The target is Rof, a bacterial transcriptional antiterminator.

Target sequence: MSHPSDPYTPINCEFHDVLEATATRRTEAVIRFLDDDGATQERETRIVTLSARDGVEYAELGTGERIRLDRLIAVGGSVLADFAPPA

Starting nanobody, numbered sequentially rather than by an antibody scheme: EVQLVESGGGLVQPGGSLTLSCAASGSSKYIVTMAWYRQAPGKKRELVAGINRLDMTRYMDSVKGRFTISRDNAKNSVYLQMNSLRAEDTAVYYCAAEMVDRRGTLYDYWGQGTLVTVSS

Here is the predicted structure of the unmutated complex.
Amino acid sequence: MSHPSDPYTPINCEFHDVLEATATRRTEAVIRFLDDDGATQERETRIVTLSARDGVEYAELGTGERIRLDRLIAVGGSVLADFAPPA
Amino acid sequence: EVQLVESGGGLVQPGGSLTLSCAASGSSKYIVTMAWYRQAPGKKRELVAGINRLDMTRYMDSVKGRFTISRDNAKNSVYLQMNSLRAEDTAVYYCAAEMVDRRGTLYDYWGQGTLVTVSS
């Protein structure tokens, strides 16, 4: 059974810089993330843009999917957990 | 390199309780998800409960309300509190972990299993 979405926790700003650079370079990468059901998903695509609404930030993928930044696991060779993990 | 060590299995009467523990050791990888699976004789291995780094939890329908999964990040550990145990819960319980290395590669790890027997 699915759980409701978590409250959003902003990500480390250095990881955010990695995402911005990835989007700017239009680099295809393996993107791993937790979906709304808490399951691990993987796409080989690019980040089209980063967006925000109501204080929640998203990566808009080349697949058309919109992924909360705090649900990312890894983008290419950069891992969210390697950057100042949440308390 | 990575080892998952389960503990807490045993023999218990119907209606009783057990707590299973699993500790991950020997790795610089980051835990994404930890889970408990079980396998009864003649049956396929099935997911019992899972928890991820965002504390999102999943349970199979037959254990909801009776089992609770939790984690302790400082100890790289996951726990399964099993209450109101029934004969149908008899199985070998396996700890599993999805981990990511610093290069972004996902790995799956499995423990050796711990036997839970629910019998009078």

Every structure and binding effect described here is computed, not measured.

## Mutant 1: L54E

For L54E, the model expects binding to fall relative to the starting design, our baseline. In CDR2, L54 rests against the target's L34 and R71, and with glutamate there the nanobody cannot be placed reliably. An acid beside an arginine looks attractive on paper, but this spot probably calls for a nonpolar group against the target's leucine and the arginine's aliphatic stem.

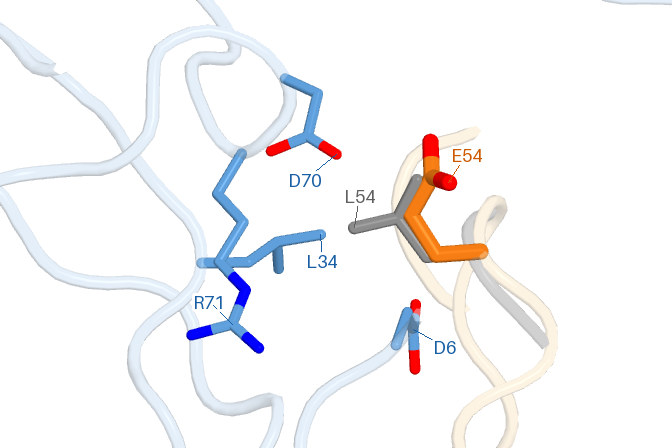
L54E laid onto the baseline pose, with the old side chain gray, the new one orange, and target residues D6, L34, D70 and R71 blue. In every panel, a dashed line is a polar contact in that particular model; a bond that most other predictions lack is treated as absent in the text.

## Mutant 2: M56N+T105E

M56N+T105E is predicted to bind more loosely than the baseline. The binder's M56 lies against target G38, while T105 in CDR3 only grazes target R32. The mutant has no dependable pose. Asparagine may be too short and polar to cover the glycine as methionine does, but either change could be responsible.

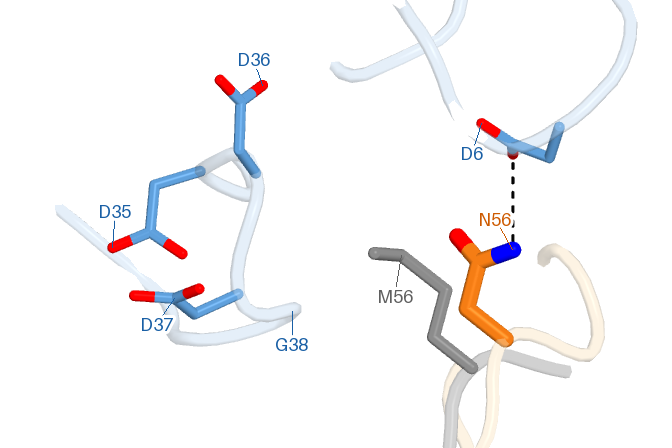
M56N beside target D6 and the stretch from D35 to G38.

## Mutant 3: G104L+L106R

If we apply G104L+L106R, predicted binding goes down. Both CDR3 positions engage target R32, G104 through a backbone hydrogen bond and L106 through packing. The model finds no convincing arrangement afterward. Leucine could distort the loop at the glycine, and the new arginine could repel the target's, though the pair cannot separate these effects.

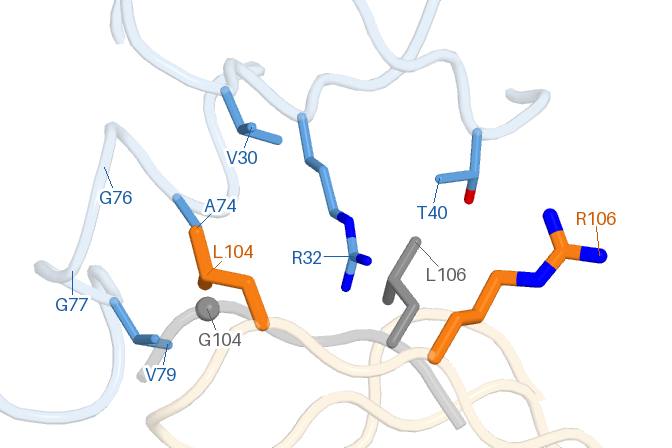
G104L+L106R with nearby target residues, including R32, T40 and V79.

## Mutant 4: L106E

With L106E alone, the model expects weaker binding. One might imagine a salt bridge replacing the leucine's packing on target R32, but no trustworthy pose emerges. My reading is that this arginine offers position 106 a surface to lie on more than a charge to pair with.

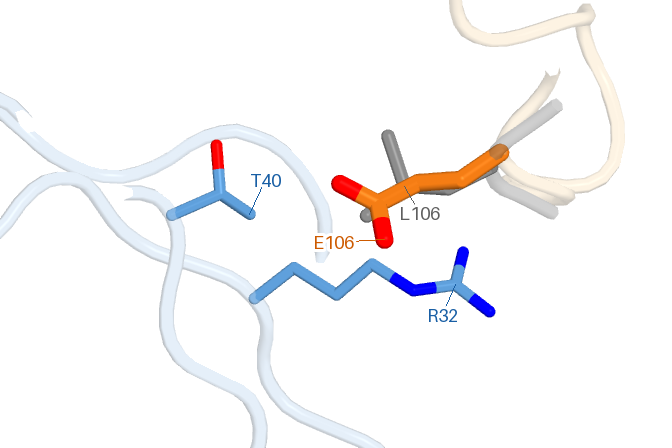
L106E next to target R32 and T40.

## Mutant 5: R53F+E98L

R53F+E98L comes out looser than the baseline in the prediction. The binder's R53 hydrogen-bonds to the backbone of target D70 and L72, and its E98 to target T40. Neither replacement side chain can make such bonds, which plausibly accounts for the loss, although the new complex is too uncertain to inspect.

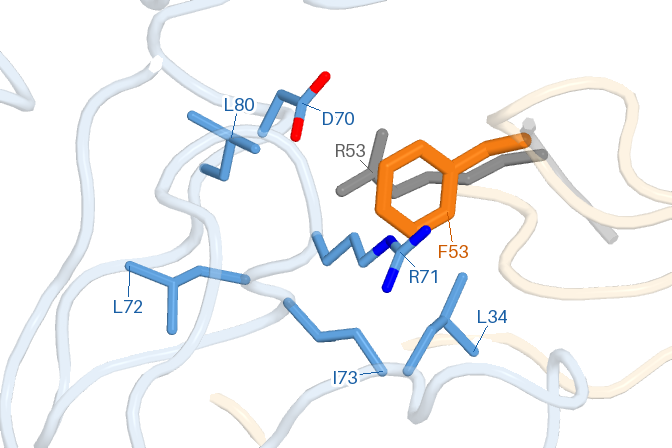
R53F among target residues including L34, D70, L72 and I73.

## Mutant 6: Y30H+T105S

Introduce Y30H+T105S, and computed binding goes up. In CDR1, Y30 contacts target V79, A81 and D82 and hydrogen-bonds to D82. The smaller histidine retains that bond and the packing on A81. Serine at binder position 105 brushes target R32 just as threonine does, and the binder's R102 loses its salt bridge to target D82.

These sparser contacts do not explain the gain, and neither change can take the credit alone. Both enter the baseline.

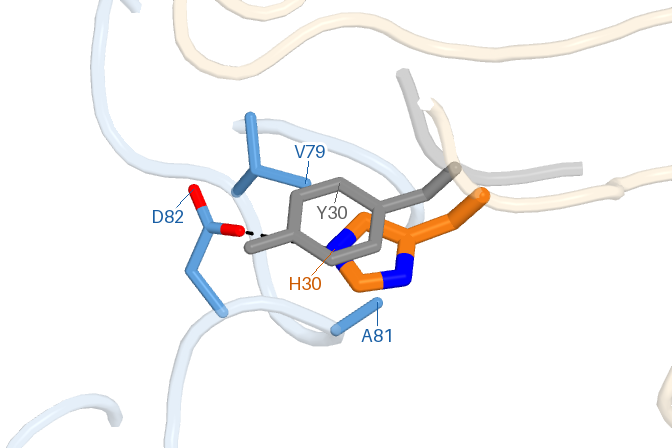
Y30H beside target V79, A81 and D82.

## Mutant 7: D108T

For D108T, the model expects binding to rise sharply. Neither aspartate nor threonine at this CDR3 position makes lasting contact with Rof, so the effect appears indirect. Removing the charge might alter how the loop sits, or ease the approach to a site with several aspartates, but both ideas are conjecture. T108 is carried forward.

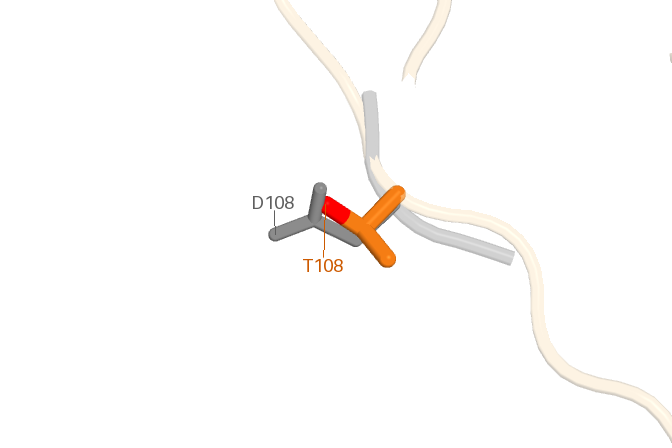
D108T, with no target residue close enough to be drawn.

## Mutant 8: R53F+D55G

The prediction makes R53F+D55G a weaker binder than the new baseline. F53 settles against target L34 and I73, giving up the arginine's hydrogen bonds to the target backbone at D70 and L72. Binder position 55 has no stable contact before or after, while M56 loses packing on target D36. Hydrophobic contact seems a poor exchange for those bonds, though glycine could also loosen CDR2.

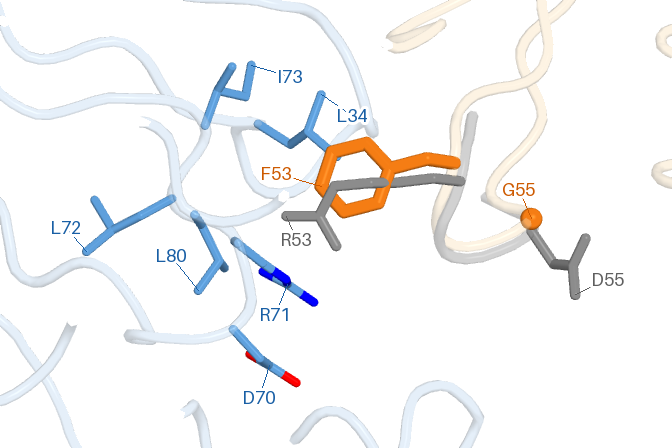
R53F+D55G with target L34, L80 and the stretch from D70 to I73.

## Mutant 9: R102K

If R102K is applied, predicted binding stays about level. Having already lost its salt bridge, the binder's R102 only skims target G77, V79 and D82, and lysine does the same. One long cationic side chain apparently serves as well as another at this edge of the interface. The baseline keeps arginine.

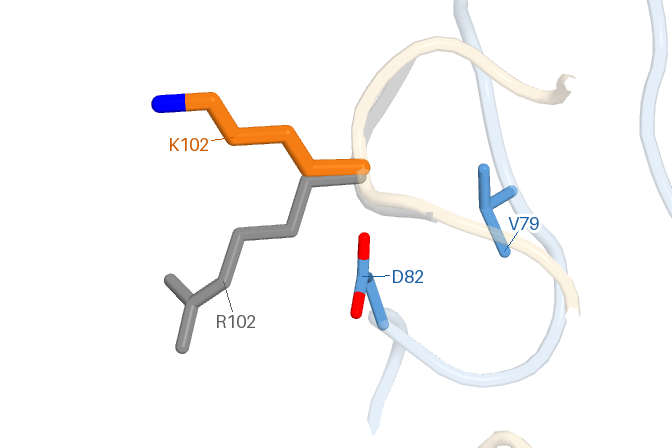
R102K near target V79 and D82.

## Mutant 10: G104Y

For G104Y, the model expects a steep fall in binding. The glycine's backbone hydrogen-bonds to target R32, and with tyrosine the nanobody has no well-defined placement. This time the change at 104 stands alone. Glycine permits close approaches and backbone angles that other residues resist, and I suspect CDR3 needs that freedom here.

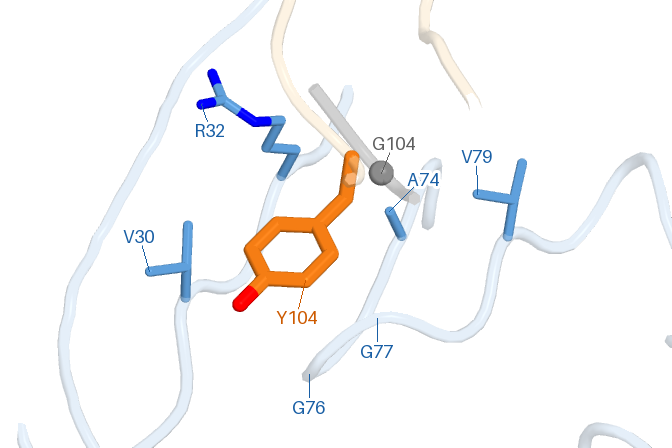
G104Y amid target residues including R32, A74, G76, G77 and V79.

## Mutant 11: L106V

L106V is predicted to bind on a par with the baseline. Valine still leans on target R32, although the binder's E98 loses its packing against target T40. Set beside L106E, this suggests that nonpolar character matters more at 106 than the leucine's full length. With nothing gained, L106 stays.

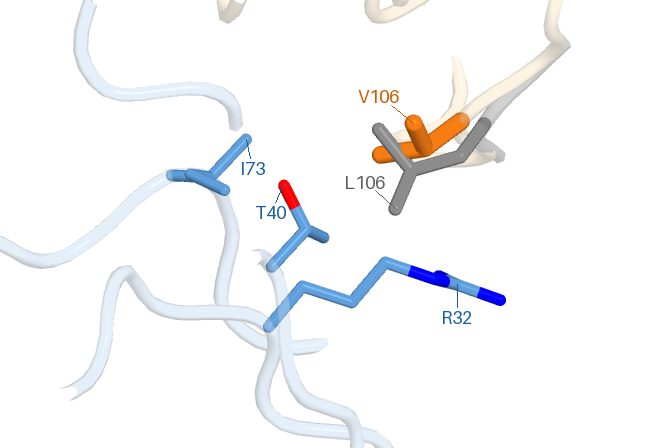
L106V with target R32, T40 and I73.

## Mutant 12: N52T+L106Y

Make N52T+L106Y, and computed binding drops a long way. In CDR2, N52 touches target L34 and hydrogen-bonds to the backbone of target G38; threonine packs against both without that bond. Y106 spreads from target R32 onto T40 and I73, and the binder's E98 again loses its packing on T40.

That last loss is tolerated in L106V, so it is unlikely to be the whole story. Tyrosine's bulk or threonine's branching may strain a loop, but the contacts do not settle it.

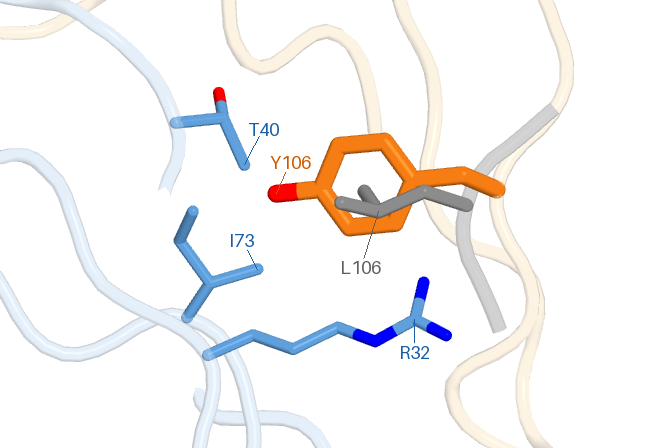
L106Y alongside target R32, T40 and I73.

## Mutant 13: K29L+N52S

With K29L+N52S, the model expects stronger binding. Position 29 in CDR1 has no persistent target contact as lysine or leucine. The binder's S52 stays against target L34 but lacks the hydrogen bond to target G38, so that bond appears dispensable and is a poor explanation for the previous mutant. A smaller residue at 52 or the loss of charge at 29 might help, though no new contact accounts for the gain. Both changes join the baseline.

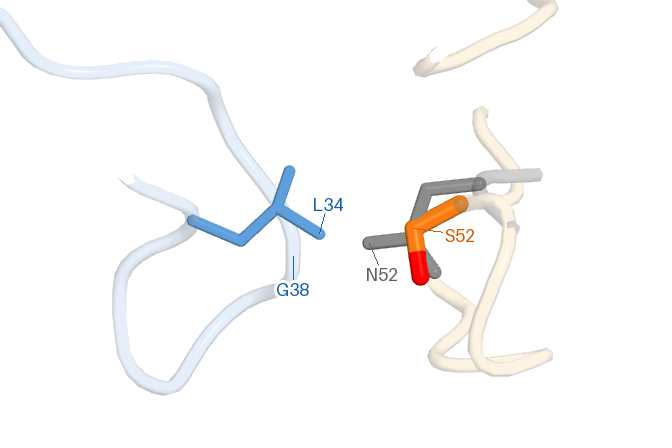
N52S beside target L34 and G38.

## Mutant 14: R103Q+G104L

R103Q+G104L is modelled as far looser than this baseline. The binder's R103 makes glancing contact with target G76, G77 and V79, which glutamine does not sustain. L104 packs against target G77 and V79, but the backbone bond to target R32 is gone. Given G104Y, losing the glycine is the likelier cause.

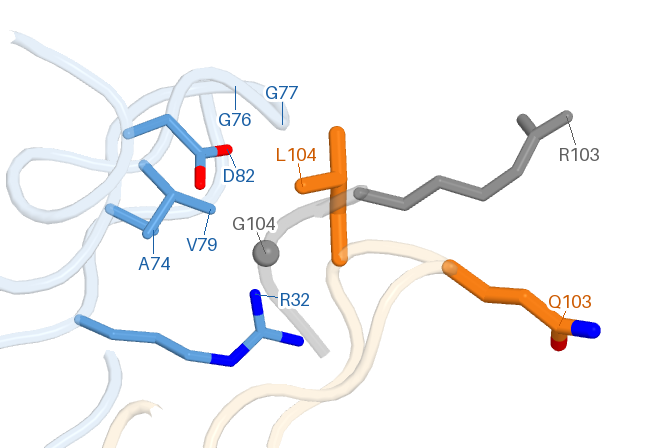
R103Q+G104L with target residues including R32, G76, G77 and V79.

## Mutant 15: D101P+G104K

If we introduce D101P+G104K, predicted binding goes down steeply. K104 reaches target V79 and forms a salt bridge with target D82, again without the backbone bond to R32. Proline at binder position 101 loses the aspartate's faint touch on target V79.

Farther off, the binder's H30 loses its hydrogen bond to target D82, and its V100 comes away from target I73. Lysine may compete with the histidine for D82, and proline may reshape CDR3, so the new salt bridge has to be weighed against everything that moves with it.

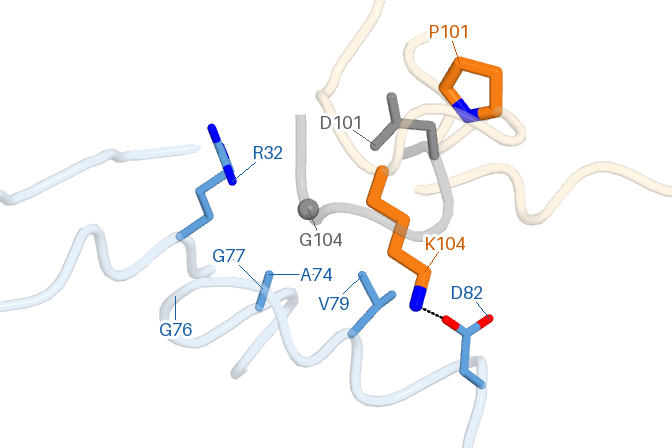
D101P+G104K with target residues including R32, V79 and D82.

## Mutant 16: V32N

For V32N, the model expects binding to decline. The binder's V32, in CDR1, sits against target L34 and I73. Asparagine keeps I73 and hydrogen-bonds to target T40, but leaves L34. Meanwhile the binder's R53 picks up packing on L34, and its L106 loses packing on T40. The new bond probably does not repay the cost of putting an amide against a hydrophobic patch.

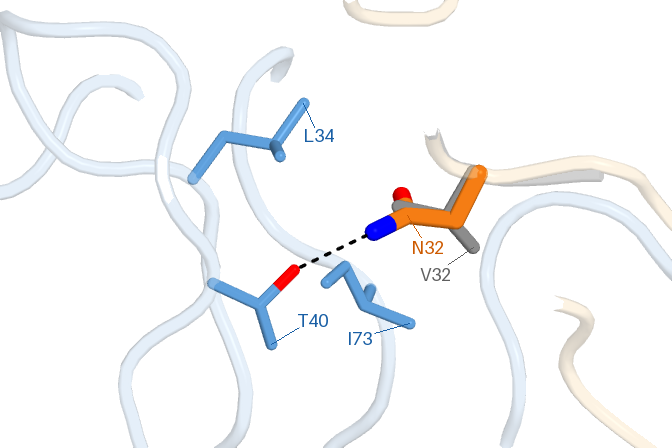
V32N with target L34, T40 and I73.

## Mutant 17: L54F+T57K

L54F+T57K is predicted to bind much more weakly than the baseline. F54 keeps the leucine's contact with target L34 but shifts from target R71 to D70, and the neighbouring binder residue R53 loses its hydrogen bond to the D70 backbone. K57 gives up the threonine's marginal contact with target D37. The ring may crowd R53, although a contribution from the lysine cannot be excluded.

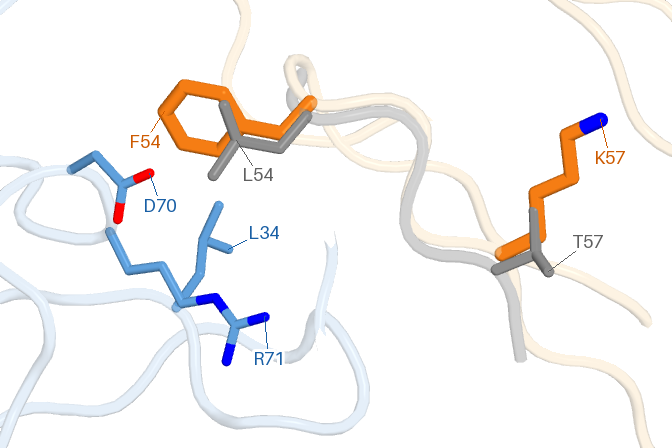
L54F+T57K with target L34, D70 and R71.

## The resulting design and what Rof asks of it

The best design is mutant 13, which carries K29L+Y30H+N52S+T105S+D108T. It is predicted to bind far better than the starting nanobody, and its interface is modelled with confidence.

Final sequence: EVQLVESGGGLVQPGGSLTLSCAASGSSLHIVTMAWYRQAPGKKRELVAGISRLDMTRYMDSVKGRFTISRDNAKNSVYLQMNSLRAEDTAVYYCAAEMVDRRGSLYTYWGQGTLVTVSS

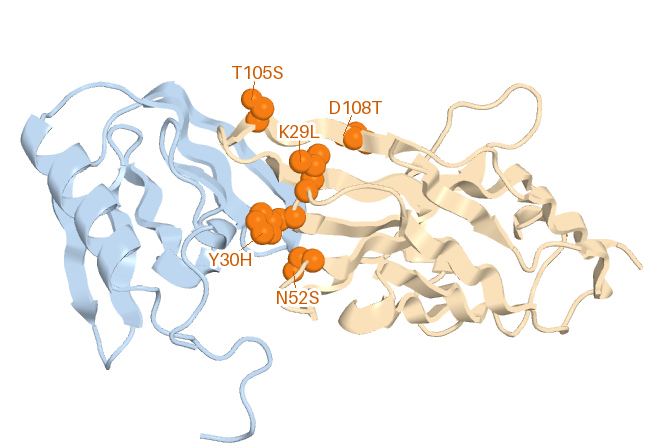
The whole final complex, with Rof pale blue, the nanobody pale orange, and side chains that differ from the start as orange spheres.

The predictions favor modest aliphatic side chains over Rof's hydrophobic surface. The binder's V32 covers target L34 and I73, its L54 meets target L34 and R71, and its V100 meets target I73 and V79. Leucine or valine at binder position 106 suits target R32. Nearby, the binder's M56 and R58 lie against target G38 and A39 respectively.

Around this packing, they favor glycine at 104 with its backbone bond to target R32, arginine at 53 for the target backbone at D70 and L72, glutamate at 98 for target T40, and a hydrogen-bonding ring such as histidine at 30 for target D82. Of these, only the glycine is tested by a single change. Serine is enough at 52. Away from the contacts, threonine is strongly preferred to aspartate at 108.

The predictions argue against replacing G104, putting glutamate at 54 or 106, or putting asparagine at binder position 32. Aromatic rings at 53, 54 and 106 also fare poorly, though each is seen only alongside a second change. On this surface, the model tends to favor compact side chains that preserve the existing fit over larger ones that reach for extra contacts.